Client: A tryptophan on a beta strand marks the site on my target, the DUF3224 domain-containing protein from a Rhodothermales bacterium.

Target sequence: MSIRALCPFDITEWNETPYGESEGGPRLARTVVRKLFRGDLDGESSAEVLMCQADADNLSAGAGYVASEQVEGSLHGRRGSFVMQHGALAGPSMEPTTFGQIVPGSGTRELQGISGTVEIERTPDGAHILTLDYSLE

Starting minibinder: SEEEEEEEEIIESEYFQSFLREMKEDYPEEFEEFGEEAFQILIEQFKAYGNLSGGDLWPVAYSIVSRAIKKLRERQ

The two are predicted to dock like this:
């Protein structure tokens, strides 16, 4: 049995640093993203994001990211922190694929034992929403 | 034309309008100074990929578009 949390958020920092750039090769970047959550989660996070764009100016050539993100705050009234890891991948003529999970064992304080799945979306009107389906064991 | 109809559908979509608002908030000077060119950059990205949002790849799409818009300032 899992508990669902709906956590709208704003991005409060985007610090992107390219690395491994070569002419004719993919663009690689490390990005620190900070978020401020509201709703079922009252808190903030810092994500370390690794991005790859097969063509620096053309998303259709292939792209992906992986993120490791530490969340700190109050989830349904329980204070603590946890780490979630998530990402997406897309290429020419393919549907995007995604993954997202809370890292087992990463929960602290009142969130010790948290596990579950993570989904991040951007709605048509531009809202960013984190959805957690989690358990405390 | 089909191209003009496609551009009109893109421009009218909620995804495009919300992305445009976000880019204007993040790059107000670029849009004030280079508005038509910045607008065309957004349209071309949406034409190439349909809907750039979908949540799944927003971070990568944002990275591409924001970098293109910043380059407008570097043209001197």
């Amino acid at each position: 049995m899992s508990i669902r949390a709906l956590c709208p958020f704003d991005i409060t920092e985007w610090n992107e640093t390219p690395y491994g750039e070569s002419e004719g090769g993919p663009r690689l970047a490390r990005t620190v993203v900070r978020k401020l959550f509201r709703g079922d989660l009252d808190g903030e996070s810092s994500a370390e994001v690794l991005m790859c764009q097969a063509d620096a100016d053309n998303l259709s050539a292939g792209a992906g990211y992986v993120a490791s993100e530490q969340v700190e705050g109050s989830l349904h009234g329980r204070r603590g922190s946890f780490v979630m890891q998530h990402g997406a991948l897309a290429g020419p003529s393919m549907e995007p694929t995604t993954f997202g999970q809370i890292v087992p064992g990463s929960g602290t304080r009142e969130l010790q034992g948290i596990s579950g799945t993570v989904e991040i979306e951007r709605t048509p009107d531009g809202a960013h929403i984190l959805t957690l389906d989690y358990s405390l064991e | 034309s089909e191209e003009e109809e496609e551009e009109e559908e893109i421009i009218e979509s909620e995804y495009f309008q919300s992305f445009l608002r976000e880019m204007k908030e993040d790059y107000p000077e670029e849009f004030e100074e280079f508005g038509e060119e910045a607008f065309q950059i957004l349209i071309e990205q949406f034409k190439a990929y349909g809907n750039l949002s979908g949540g799944d790849l927003w971070p990568v799409a944002y990275s591409i578009v924001s970098r293109a818009i910043k380059k407008l300032r570097e043209r001197q």

Consultant: That is the target's W14, which the binder meets with helix 4. Helix 2 lies against the target's R122 to D125, and helix 3 against its L59 and S60. Every structure and effect on binding here is a model's prediction, not a measurement. Each variant mutates the best binder so far, called the reference.

Client: What does P59F do in helix 4?

Consultant: It is expected to enhance affinity and becomes the reference. Proline touches the target's W14 and Y65, whereas phenylalanine keeps W14 and reaches I11 and H128 instead. The larger ring probably fills this aromatic-rich patch better.

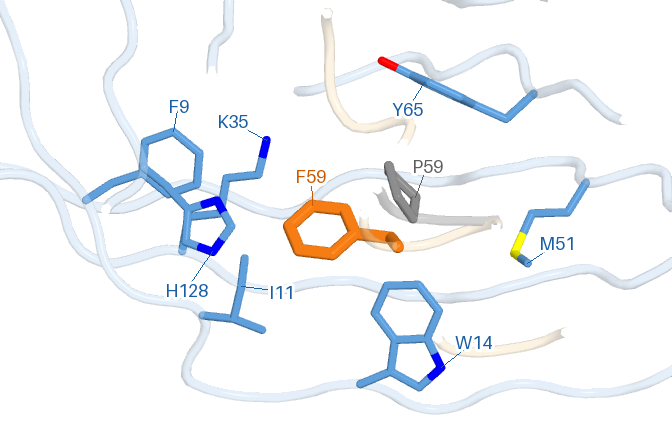
P59F near the target's I11, W14 and H128, with the old side chain gray, the new one orange and target residues blue. Dashes in these pictures mark polar contacts in a single prediction; the text goes by what most predictions agree on, which may be fewer bonds.

Client: And G54W/G55L/D56V, where the loop enters helix 4?

Consultant: The predicted effect is strongly negative. The binder loses G55's backbone hydrogen bond to the target's I120 and D56's salt bridge to K35, while the new tryptophan finds no steady partner. Crowding is plausible, though no single mutation can be blamed.

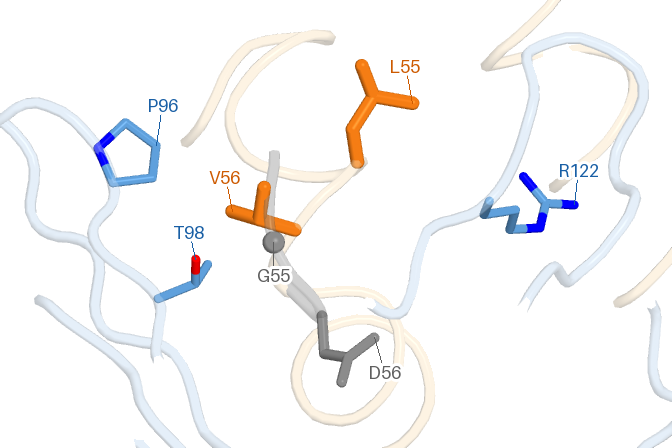
D56V and G55L near the target's P96, T98 and R122, with the old binder laid onto the new pose.

Client: What about D56F alone?

Consultant: It scores below the reference. Phenylalanine lies against the target's Y65, H86, A88, T98 and F99, but gives up the K35 salt bridge and a backbone hydrogen bond to Y65. A bulky ring may fit poorly here despite all it touches.

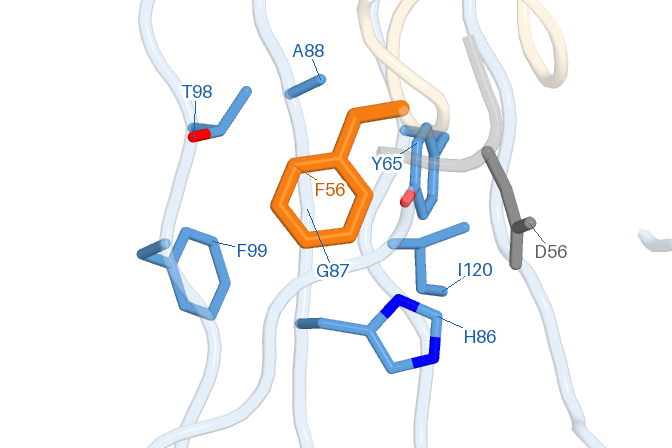
D56F among the target's Y65, H86, A88, T98 and F99.

Client: How does E44L/L57D, in helices 3 and 4, fare?

Consultant: It is far less likely to bind, by the model, which finds no reliable placement for it. In the reference, E44 only grazes the target's S60, while L57 rests on A88 and A90. A charge on that nonpolar patch is the likelier problem, but the mutations come together.

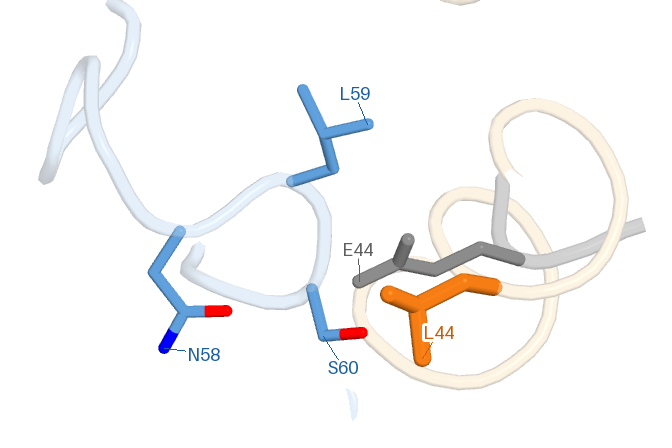
E44L near the target's N58, L59 and S60, with the variant laid onto the earlier design's pose.

Client: What happens with Y49E in helix 3?

Consultant: It is expected to reduce affinity. Tyrosine hydrogen-bonds to the backbone of the target's A61 and covers G62, A63, A90 and G91. Glutamate merely brushes L59 and A63, suggesting that these small residues favor a broad ring over a charge.

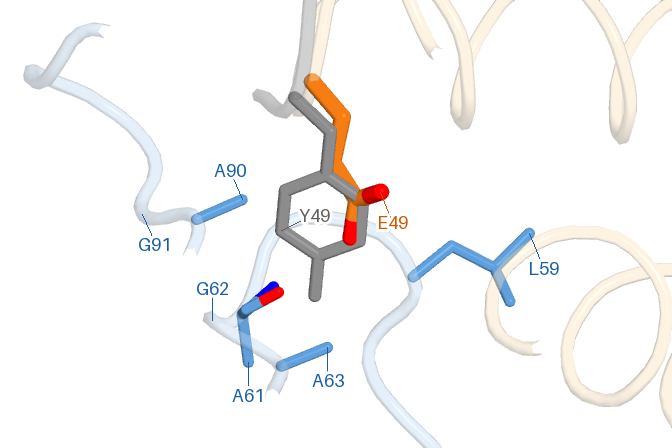
Y49E beside the target's A61, G62, A63, A90 and G91.

Client: And I41V/A48I in helix 3, combined with F59Y?

Consultant: That variant is expected to be a weaker binder. Positions 41 and 48 still touch the target's L59 and S60, respectively. The new tyrosine keeps W14 but leaves I11 and H128, and the binder's Y49 loses its bond to A61. Which mutation is responsible remains unclear.

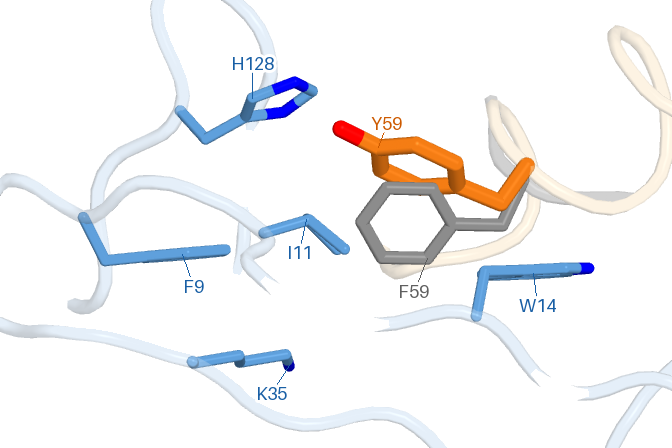
F59Y near the target's I11, W14, K35 and H128.

Client: What about S53K in the loop, with D56N?

Consultant: The pair scores above the reference and replaces it. Position 53 keeps its backbone hydrogen bond to the target's R122. Asparagine gives up the K35 salt bridge, but hydrogen-bonds to Y65, touches T98 and removes a negative charge near E69. Easing that repulsion may help, though the lysine could also contribute.

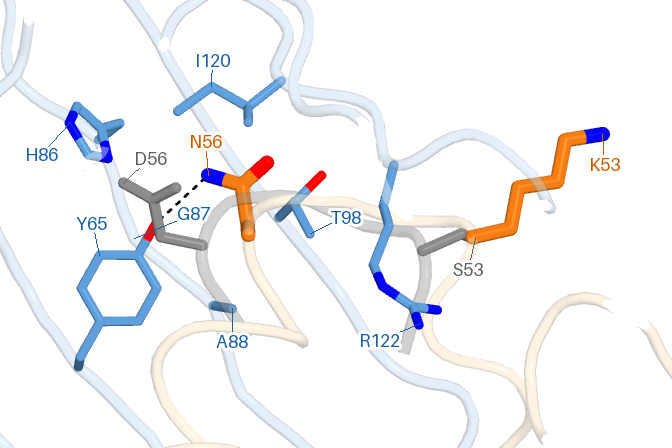
D56N and S53K near the target's Y65, T98, I120 and R122.

Client: How does F59Y do by itself?

Consultant: Predicted affinity is essentially unchanged, so phenylalanine stays. Tyrosine hydrogen-bonds to the target's K35 and reaches M51 and H86, but leaves I11 and I120. The gains and losses seem to cancel.

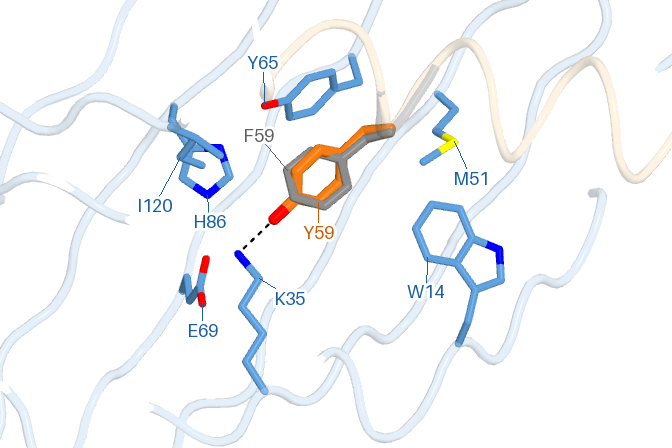
F59Y among the target's W14, K35, M51, Y65 and H86.

Client: And G54S/Y62K, in the loop and helix 4?

Consultant: This is expected to be a stronger binder, and both mutations carry forward. Serine only skims the target, and lysine lies on W14 as tyrosine does. The binder's N51 gains a backbone hydrogen bond to the target's R122, so the loop may sit better, but the mutated residues' own contacts explain little.

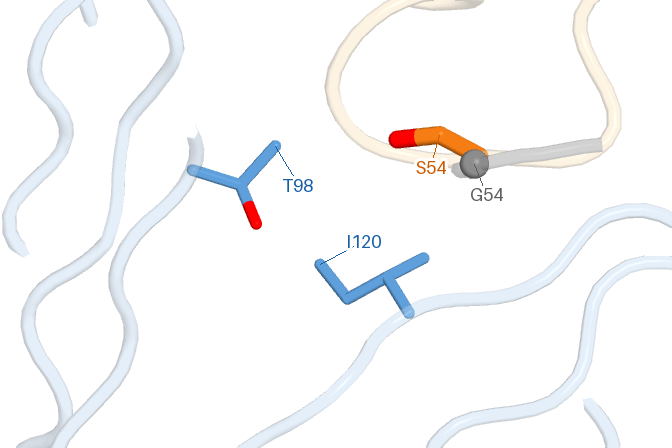
G54S beside the target's T98 and I120.

Client: What does S18T/E44D/G55P do across helices 2, 3 and 4?

Consultant: It scores far below the reference. Threonine loses serine's hydrogen bond to the target's R122, and the shorter aspartate drops away from L59. Proline, which has no backbone NH, loses glycine's bond to I120. Any of these could contribute.

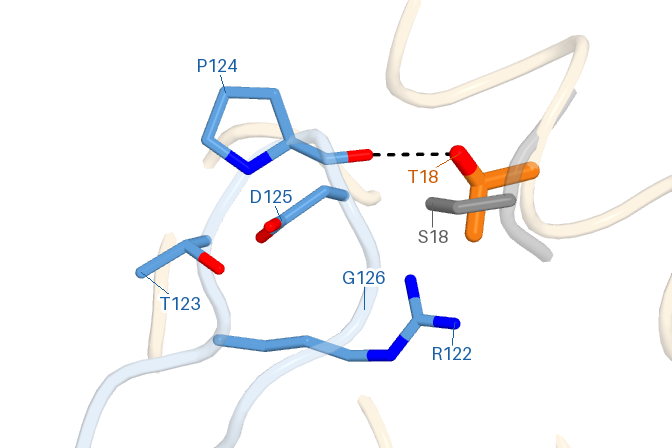
S18T beside the target's R122, P124 and D125.

Client: What about E14M in helix 2, with K53I?

Consultant: A large reduction in affinity is expected. Methionine touches the target's P124 just as glutamate does. Isoleucine, however, loses lysine's contact with E121 and backbone bond to R122, and the binder's Y15 and N51 also lose their bonds to R122. A branched residue may distort the loop, though its effect is not isolated.

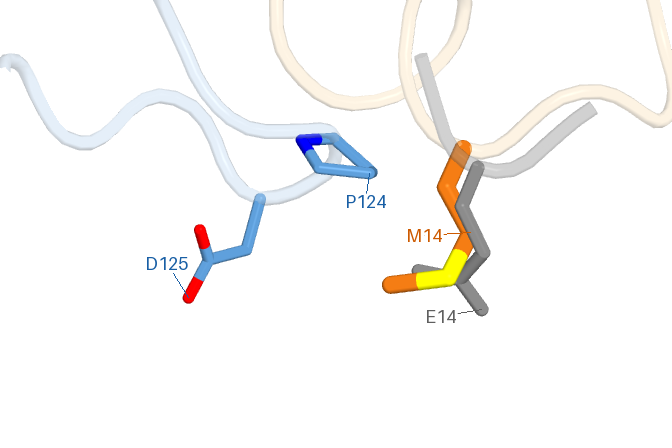
E14M near the target's P124 and D125.

Client: And Y15I/S63A, in helices 2 and 4?

Consultant: By the model, it is much less likely to bind. Isoleucine keeps the target's P124 but loses T123 and the backbone bond to R122. Alanine still touches M51, yet lacks the hydroxyl that bonds to E16 and R27. Two separate polar attachments disappear, and either could matter.

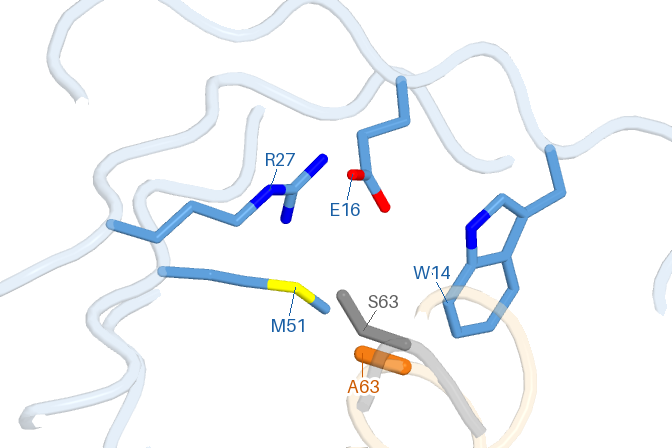
S63A near the target's W14, E16, R27 and M51.

Client: How does N56G/R67H, both in helix 4, compare?

Consultant: It scores about level with the reference, which stays. Glycine loses the hydrogen bond to the target's Y65. Histidine still lies against R27, shedding both a like-charge repulsion there and a salt bridge to E21. The effects may offset, or each may be small.

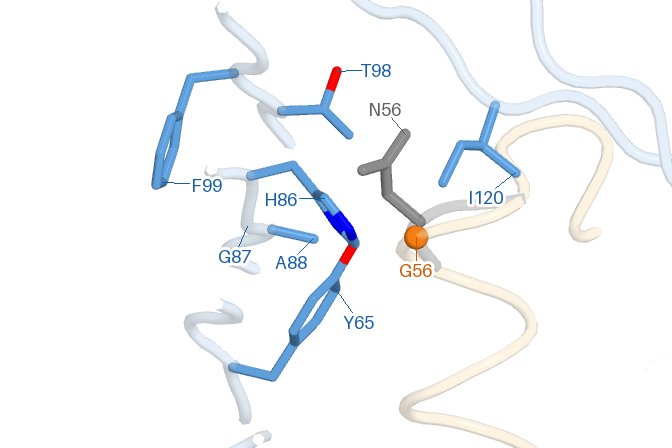
N56G near the target's Y65, A88, T98 and I120.

Client: What about E44D/A48M in helix 3, with I64V in helix 4?

Consultant: The predicted effect is neutral, so none is kept. Methionine extends from the target's S60 to G91, while aspartate and valine both lose L59, which the binder's I41 picks up. This edge seems tolerant of such trades.

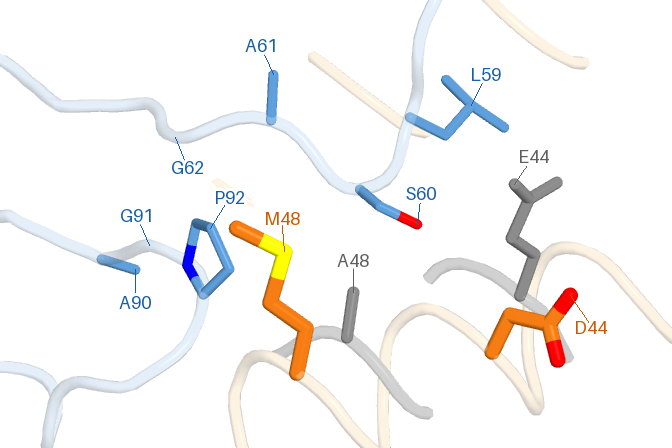
A48M and E44D near the target's L59, S60 and G91.

Client: And Y15F/Y49N/N56W, across helices 2, 3 and 4?

Consultant: Expect a much weaker binder. Phenylalanine loses the backbone bond to the target's R122, and asparagine at 49 loses A90. Tryptophan trades the Y65 hydrogen bond for contacts including H86, A88 and F99. The binder shifts position, perhaps to accommodate that bulk, and its S18 leaves the target's P124 and D125.

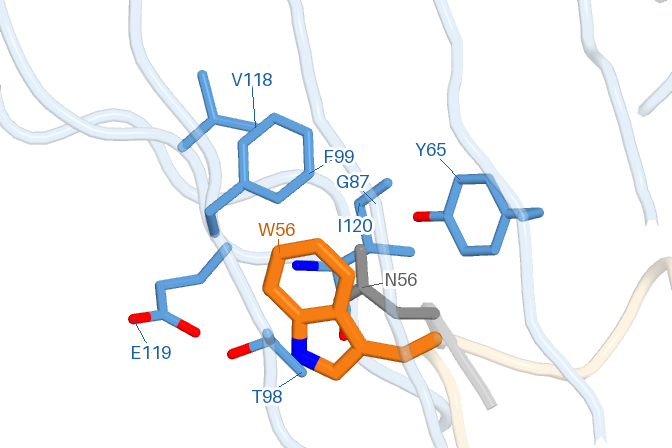
N56W among the target's Y65, G87, T98, F99 and I120.

Client: What does K53R/G55Q/N56Y do at the entrance to helix 4?

Consultant: Its predicted effect is sharply negative. Arginine gains a salt bridge to the target's E121, and tyrosine bonds to the C52 and G64 backbones. But glutamine loses glycine's backbone bond to I120, and the binder again settles differently. The new contacts apparently cannot compensate for crowding this junction.

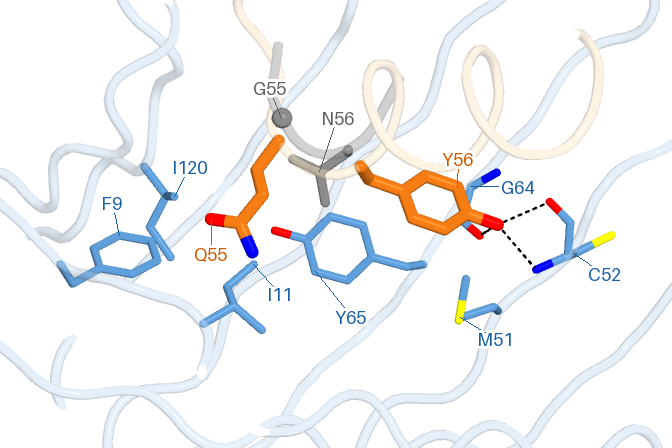
N56Y and G55Q near the target's C52, G64, Y65 and I120, with the old binder laid onto the new pose.

Client: And F59Y/V60L/R67H, all in helix 4?

Consultant: This combination is expected to enhance affinity and becomes the reference. Tyrosine hydrogen-bonds to the target's K35, leucine adds A63 to valine's G64 and Y65, and histidine removes the repulsion with R27 at the cost of the E21 salt bridge. F59Y alone and R67H with N56G are both neutral, which hints at leucine without isolating it.

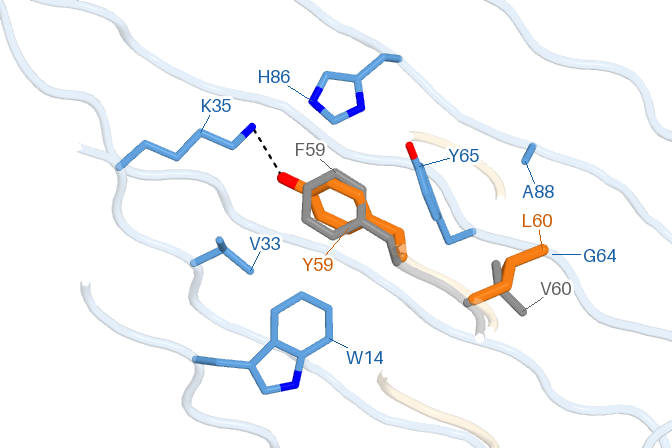
F59Y and V60L near the target's W14, K35, G64, Y65 and H86.

Client: Which design is best overall?

Consultant: That one, which scores far above the start and has a confidently predicted interface. It carries S53K/G54S/D56N/P59Y/V60L/Y62K/R67H.

Final sequence: SEEEEEEEEIIESEYFQSFLREMKEDYPEEFEEFGEEAFQILIEQFKAYGNLKSGNLWYLAKSIVSHAIKKLRERQ

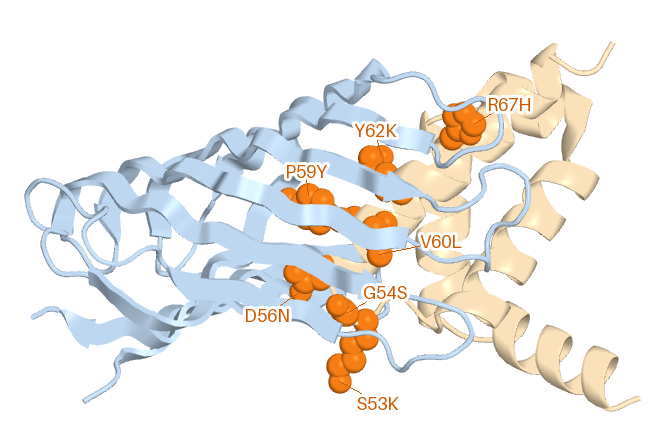
The final complex, with the target pale blue, the binder pale orange and side chains that differ from the start as orange spheres.

Client: So what does this target want from a binder?

Consultant: The predictions favor a nonpolar face on helix 4. The binder's W58 and a phenylalanine or tyrosine at 59 meet the target's W14, with leucines at 57 and 60 alongside. Y49 supplies a ring near the target's L59 and A90. These two aromatic positions, 49 and 59, have support from single mutations, while W58 is never varied.

Around that face, the predictions favor hydrogen bonds. The binder's Y15, S18 and loop backbone hold the target's R122, G55 pairs with I120, and S63 offers a hydroxyl to E16 and R27. Position 56 appears to suit a small, uncharged residue such as asparagine.

They disfavor aromatic bulk at 56 and glutamate at 49. With less certainty, since the mutations come in groups, they also argue against replacing G55, putting isoleucine at 53, placing an acid at 57 or removing the hydroxyl at 63.